Changes to a minibinder against a Shouchella DUF3977 family protein

A tryptophan lies on a strand of the target, a DUF3977 family protein from Shouchella, with arginines and lysines for neighbors. Nearby runs a glutamate-rich stretch of sheet, and a 90-residue minibinder is modelled across both areas. All structures here, and all shifts in binding, come from computation and not from experiment.

Target sequence: MKYIECGWGNRWVLRTEVEHRDGSETEYRGWKGPVSVQSVYFRLWVGQTILILDSKEGWKRQQKTQSRFKCVVGLVSN

Starting binder: GSEEDYVRTRPKVTFEEFVEILKEGKKSQSFIVEVDGKKQRVRPVFKDGKPYKVYLSDRFSEEVAKLLKKSLEKKFGKDALIFELYDDDQ

A model of the two together, with the target as the first chain:
Amino acid sequence: MKYIECGWGNRWVLRTEVEHRDGSETEYRGWKGPVSVQSVYFRLWVGQTILILDSKEGWKRQQKTQSRFKCVVGLVSN
Amino acid sequence: GSEEDYVRTRPKVTFEEFVEILKEGKKSQSFIVEVDGKKQRVRPVFKDGKPYKVYLSDRFSEEVAKLLKKSLEKKFGKDALIFELYDDDQ
């Protein structure tokens, strides 16, 4: 799976992250094509709460022990 | 043209492989460690060729991070390693 993300509060503004079949990961700076969009998502980490909205999976809320202020808009691609 | 590429690769290793990586004391990069069928992103820190600290990504399950911490404490001793949650997007 490939993830292309635009973020605020991170060391990157735009990145591509590839999760390989063997479970390894590769992170690239910027947009790495091609894409076949499966879903789009928004993730907001405010304080100890993460709110996630995914066009395919719907709503999710997570609690963390660390406090952060960051958000991501992304897509999932084949 | 493309912008200058930046590549960060995180090999996937088993728990036992990660223990051997820690004992070797040379590979100071991030890994994906599988513990009980679940993944955690980690980065070891070495001091004089010996394992000193393990950073655990706060982007992954904190329950898996705790499980990995406990498993490593069993292998190396309770006070042998410093465990720290970190923001790997910083």
């Amino acid at each position: 799976m490939k993830y292309i993300e635009c973020g605020w509060g991170n060391r990157w503004v735009l990145r591509t992250e590839v999760e390989h079949r063997d479970g390894s990961e590769t992170e690239y700076r910027g947009w790495k094509g091609p894409v076949s969009v499966q879903s789009v998502y928004f993730r907001l980490w405010v304080g100890q709460t993460i709110l996630i909205l995914d066009s395919k999976e719907g709503w999710k809320r997570q609690q963390k022990t660390q406090s952060r202020f960051k958000c991501v808009v992304g897509l999932v691609s084949n | 043209g493309s912008e200058e590429d930046y590549v960060r690769t995180r090999p996937k290793v088993t728990f036992e492989e990660f223990v051997e990586i820690l004992k070797e004391g040379k590979k100071s990069q991030s890994f994906i460690v599988e513990v009980d069928g679940k993944k955690q992103r980690v980065r070891p820190v070495f001091k004089d060729g010996k394992p000193y600290k393990v950073y655990l990504s706060d982007r992954f399950s904190e329950e898996v991070a705790k499980l990995l911490k406990k498993s490593l404490e069993k292998k190396f001793g309770k006070d042998a390693l410093i465990f720290e949650l970190y923001d790997d997007d910083q």

At the start, the binder's first strand pairs with the target's backbone at E25 and E27. Binder R10, K39 and R41 form salt bridges within the target's cluster of E17, E19, E25 and E27. Binder R59 rests on the tryptophan, target W45, and the binder's acidic tail reaches target R15, R68 and K70. Each mutant is made from the best design so far, called the parent, and is compared with it.

The first mutant, D58E, ranks worse than the parent. In its binder loop, D58 only grazes target W45 and K64, and the longer glutamate is just as loosely placed near target Q62, K64 and R68. It forms no salt bridge, but these faint contacts do not explain the loss.

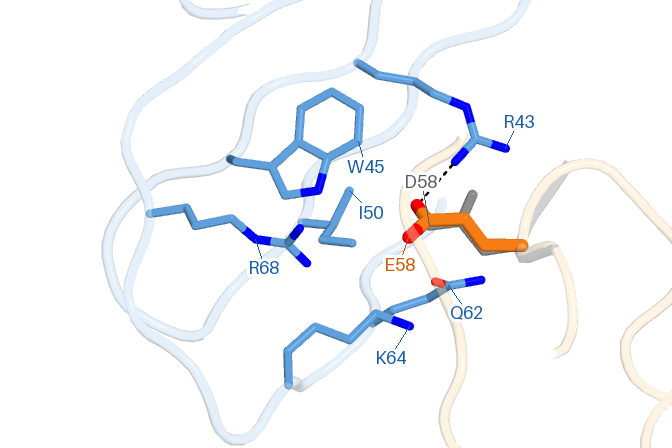
D58E, with the old binder laid onto the new pose, showing the old side chain in gray, the new one in orange and target R43, W45, I50, Q62, K64 and R68 in blue. Dashes in these pictures mark polar contacts in a single prediction; some don't hold up in repeat predictions, and the text doesn't count them.

K12S leaves predicted affinity about the same. The serine lies against target G23 and S24, as the loop lysine does, and adds a hydrogen bond to the backbone of target D22. The lysine's length and charge appear dispensable.

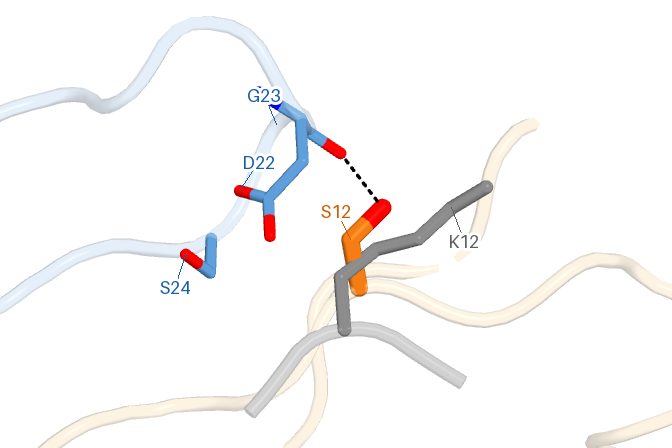
K12S beside target D22, G23 and S24.

Together, R8H and I32Q are disfavored by the calculation. Histidine keeps the first strand's backbone pairing with target E27, adds a hydrogen bond to it and removes a positive charge near target R11. Glutamine, on the second strand, hydrogen bonds to target E25, which the isoleucine only leans on. Binder K12 slips off target S24. The added bonds bring no net benefit, and neither change can be blamed alone.

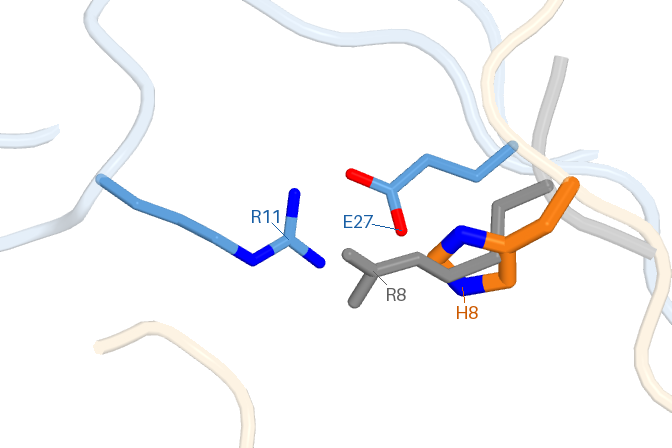
R8H with target R11 and E27.

With Y6T, the ranking hardly moves. The tyrosine, just ahead of the first strand, brushes target E27, Y28 and R29, and threonine touches target T26, E27 and Y28 just as lightly. The ring seems to contribute little.

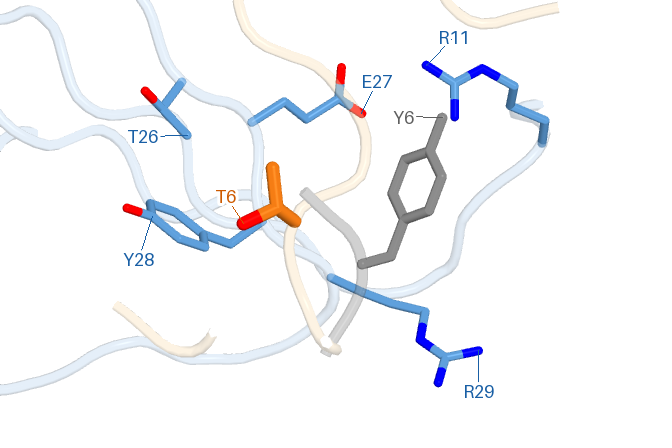
Y6T near target R11 and T26 through R29.

Y6I is also neutral in the calculation. Isoleucine sits more snugly, against target T26 and Y28, and binder T9 settles onto T26 too, while binder D89 loses its hydrogen bond to target W12. Closer packing here yields no net advantage.

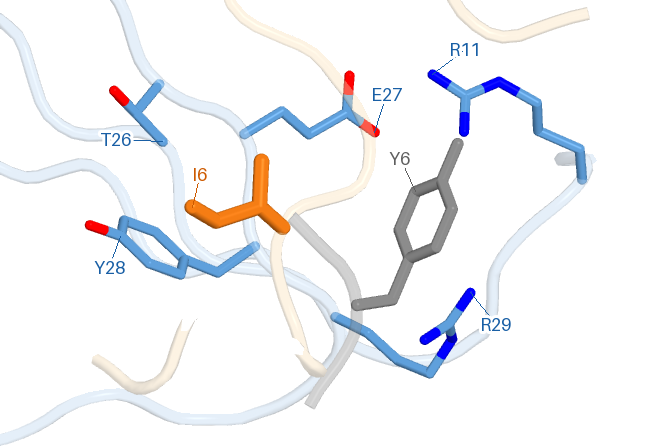
Y6I near target R11 and T26 through R29.

For K12P, the prediction is essentially unchanged. Proline keeps the contact with target G23 and S24. Elsewhere, binder Y6 gains a backbone hydrogen bond to target R29, and binder R10 loses its salt bridge to target E25. Like serine, proline suggests that this shallow contact asks little of the side chain.

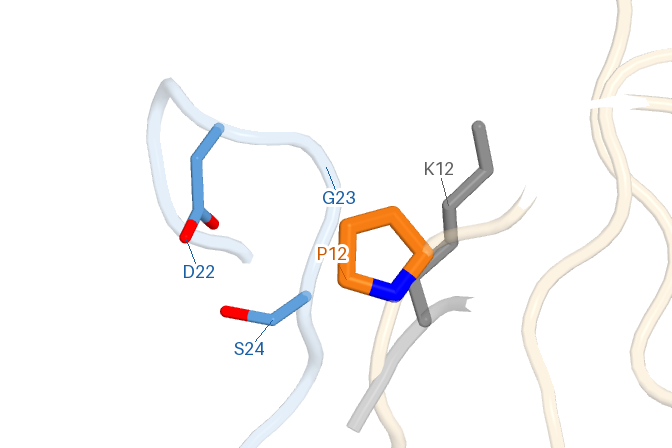
K12P beside target D22, G23 and S24.

P11S gives a predicted loss. The proline only skims target S24, and serine has no lasting contact at all. Binder K12 also leaves S24, and binder D89 loses its bond to target W12. Proline restricts the backbone, so its role may be to hold the loop that follows the paired strand in shape.

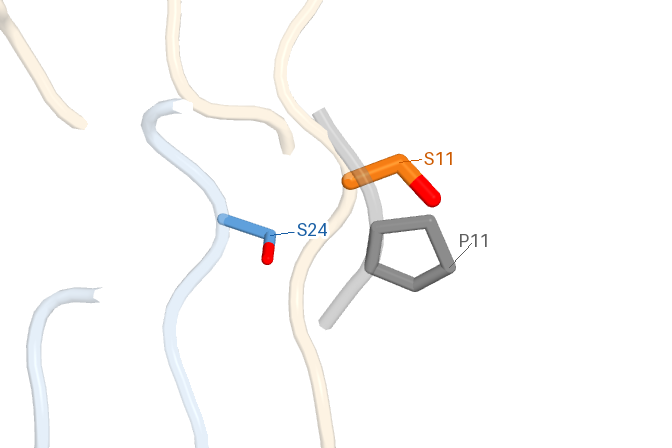
P11S next to target S24.

Predicted affinity is lower for the double mutant D58S and D89E. Serine at 58 makes only glancing contacts around target W45. In the tail, glutamate keeps the aspartate's contacts with target N10 and W12 but loses the backbone pairing with target R11 and the salt bridge to target R15. An extra methylene may misplace the carboxylate, though the effect cannot be separated from that of D58S.

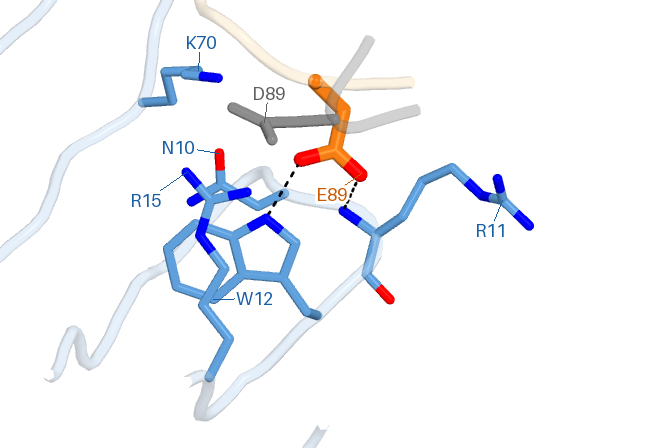
D89E among target N10, R11, W12, R15 and K70.

L85Q ranks level with the parent. The leucine, at the start of the binder's tail, is in slight contact with target T65 and Q66. Glutamine also approaches target K64 and R68 but bonds to none of them, so neutral polarity seems to do no more here than a hydrophobic group.

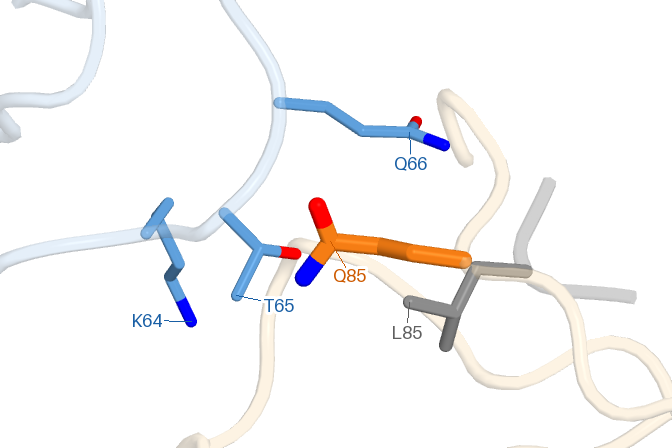
L85Q near target K64, T65 and Q66.

R10W produces neither a predicted gain nor a loss. The arginine bridges to target E17, E25 and E27, but also sits close to the like charges of target R11 and R15. Tryptophan lies across the same glutamates and preserves the backbone pairing with E25. Broad packing and relief from repulsion may make up for the missing salt bridges.

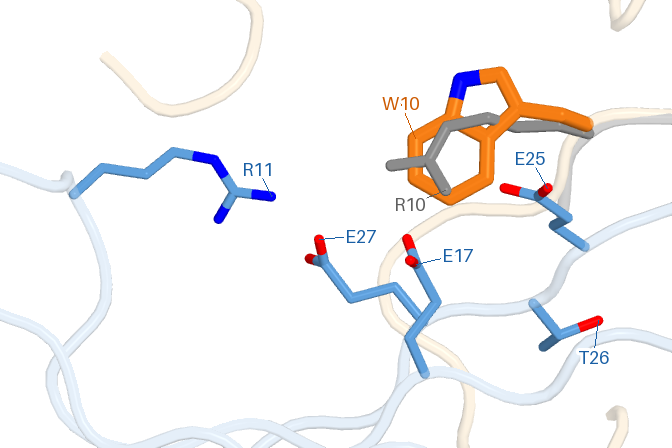
R10W with target R11, E17, E25, T26 and E27.

The combination of V7I and D89E ranks worse. Isoleucine extends the valine's contact with target Y28 to E27 and R29, and pairs with the backbone of E27. Glutamate at 89 again lacks the salt bridge to target R15. Both mutants carrying D89E fare poorly, which casts suspicion on it, but it is never tested alone.

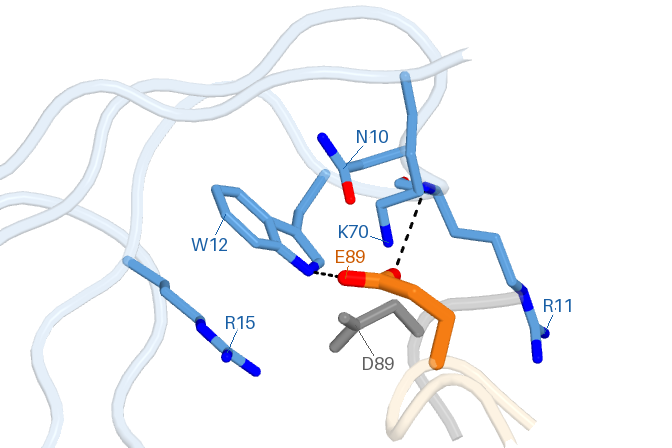
D89E among target N10, R11, W12, R15 and K70.

E4K with L85N makes no appreciable difference to predicted binding. Near the binder's N-terminus, lysine gives up the glutamate's faint contact with target R29. Asparagine at 85 gains a hydrogen bond to target T65, which leucine cannot make. Either both changes matter little or their effects cancel.

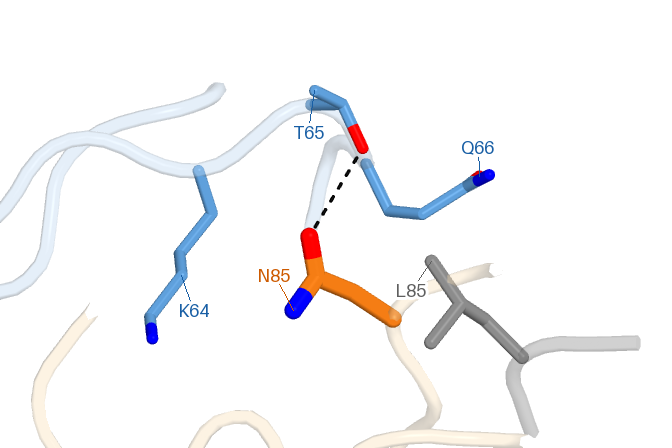
L85N near target K64, T65 and Q66.

Pairing R10Y with E62L is predicted to diminish binding. Tyrosine retains the backbone pairing with target E25 and hydrogen bonds to target E27, but the arginine's salt bridges are gone and so is the contact with target E17. Position 62, in the binder's second helix, has no persistent target contact as either residue. Since tryptophan is tolerated at 10, lost charge alone is an unlikely explanation; the smaller ring or the helix change could be responsible.

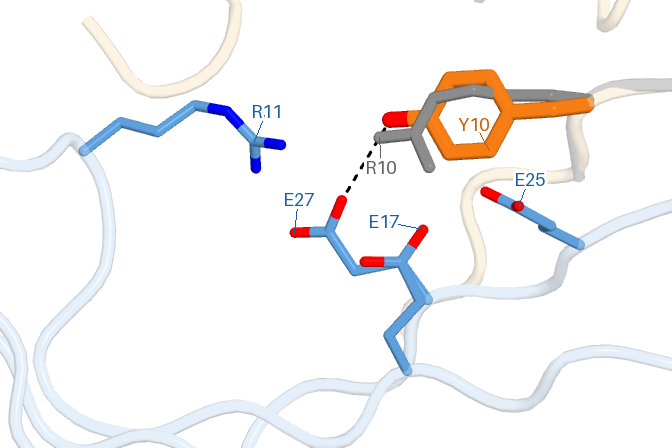
R10Y with target R11, E17, E25 and E27.

L85E is favored by the calculation. Where leucine hardly engages the target, glutamate forms salt bridges with target K64 and R68 and lies against Q66. Binder D58 and E62 also gain salt bridges, to target K70 and K64 respectively. Glutamine, nearly the same shape, makes no difference at this position, so the negative charge is the likely cause, suiting this basic patch. This mutant becomes the parent.

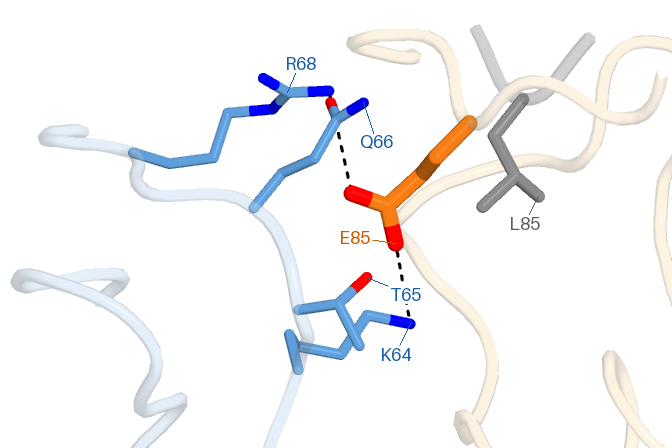
L85E with target K64, T65, Q66 and R68.

Adding R59E and F60V brings a predicted gain. In the parent, binder R59 rests on target W45 and bridges to target E5, but is close to the positive charges of target R15 and R43. Glutamate keeps the W45 contact and forms a salt bridge with R43, turning a repulsion into an attraction. With valine at 60, the loop's backbone hydrogen bonding moves from target K64 to K60 and Q62.

The surroundings adjust as well: binder D58 and E62 lose their salt bridges, binder E84 hydrogen bonds to target Q66, and binder E85 now hydrogen bonds to target T65. Charge reversal is a plausible reason for the gain, but its share cannot be told from that of F60V. Both changes join L85E in the new parent.

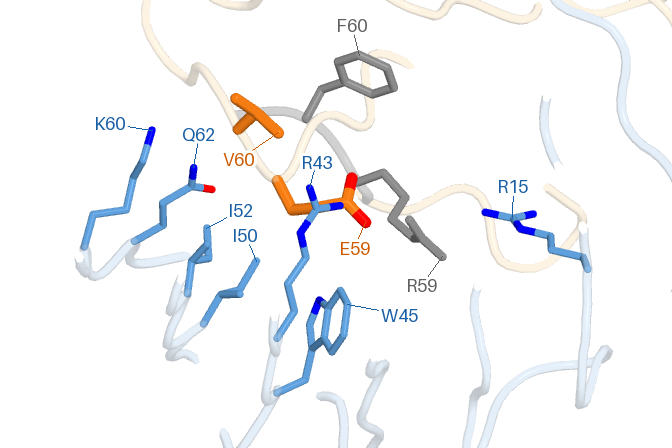
R59E and F60V with target R15, R43, W45, I50, I52, K60 and Q62.

The calculation disfavors Y86W. The tail tyrosine nestles against target W45, K64, Q66 and R68. Tryptophan keeps all of these and adds a hydrogen bond to the backbone of Q66, so the contacts do not account for the result. The larger ring may simply fit less comfortably.

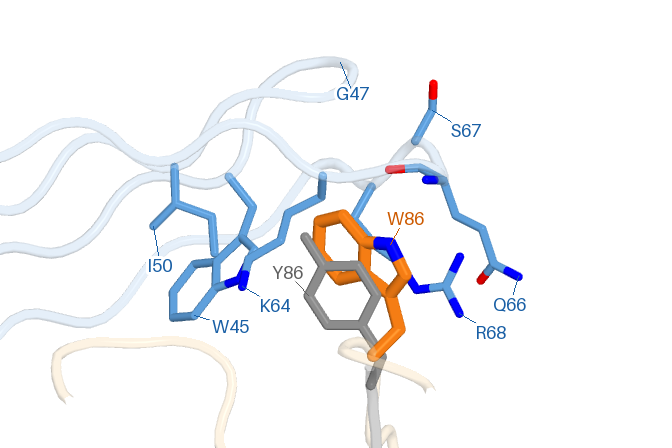
Y86W among target W45, G47, I50, K64, Q66, S67 and R68.

A mutant carrying Y86V and D89K ranks worse. Of the tyrosine's partners, valine reaches only target R68. Lysine at 89 loses the salt bridge that the aspartate makes with target R11 in this parent, and finds no stable substitute. Losing aromatic packing and bringing a positive charge toward a basic surface could each be costly.

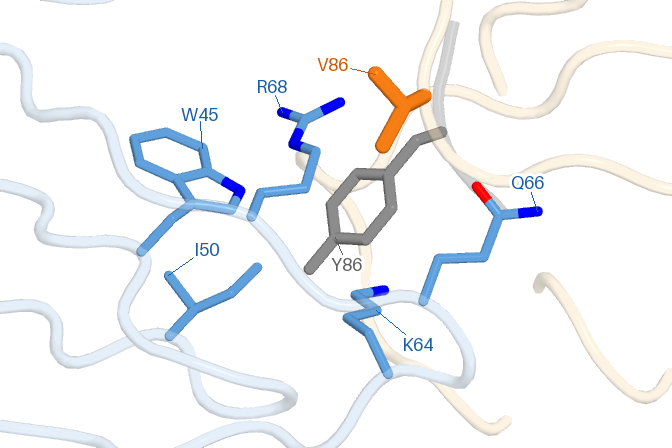
Y86V with target W45, I50, K64, Q66 and R68.

D58S combined with E85V gives a large predicted loss. Serine at 58 gains a hydrogen bond to target Q66, but valine at 85 loses the glutamate's packing on target K64 and T65 and its hydrogen bonds to T65 and Q66. Binder E84 also lets go of Q66, and binder Y86 comes off target W45. The damage around 85 fits the earlier benefit of L85E, although D58S may contribute, and the pair removes negative charge at both positions.

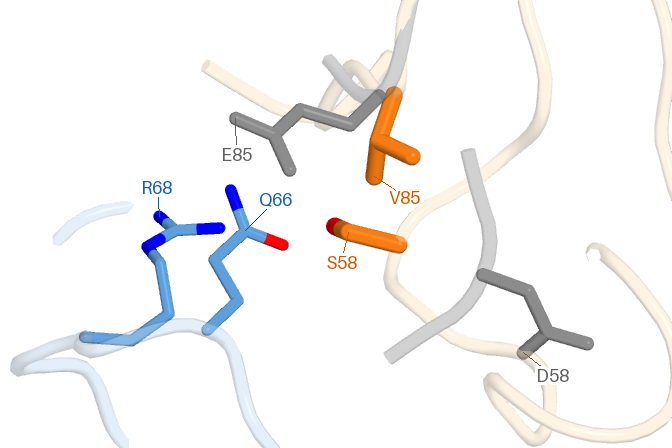
E85V and D58S, with the old binder laid onto the new pose, near target Q66 and R68.

The best design overall carries R59E, F60V and L85E. It ranks far better than the starting binder, and its interface is predicted with confidence.

Final binder: GSEEDYVRTRPKVTFEEFVEILKEGKKSQSFIVEVDGKKQRVRPVFKDGKPYKVYLSDEVSEEVAKLLKKSLEKKFGKDALIFEEYDDDQ

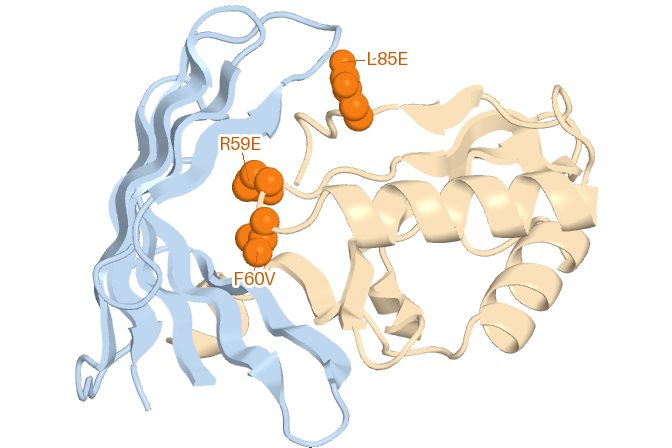
The final complex, with the target in pale blue, the binder in pale orange and the side chains that differ from the start as orange spheres.

The predictions favor a binder that matches each side of this site with the opposite charge. On the acidic side, the best design pairs the backbone of binder residues 5 to 10 with target E25, E27 and R29, and presents R8, R10, K39 and R41 to the glutamates. Tryptophan can stand in at 10, and positions 6 and 12 accept varied side chains, but proline is preferred to serine at 11.

The gains come on the basic side, around target W45. There the predictions favor glutamate at binder 85, beside target K64, T65 and Q66, and glutamate at 59, facing target R43, together with valine at 60. Tyrosine at 86 covers W45 and is preferred to tryptophan. Aspartates are best retained at 58 and 89, since every mutant that replaces either ranks worse, though mostly alongside another change. The things to avoid appear to be positive charge facing this patch, small hydrophobic residues at 85 or 86, and reliance on an extra hydrogen bond, which often leaves predicted affinity no higher.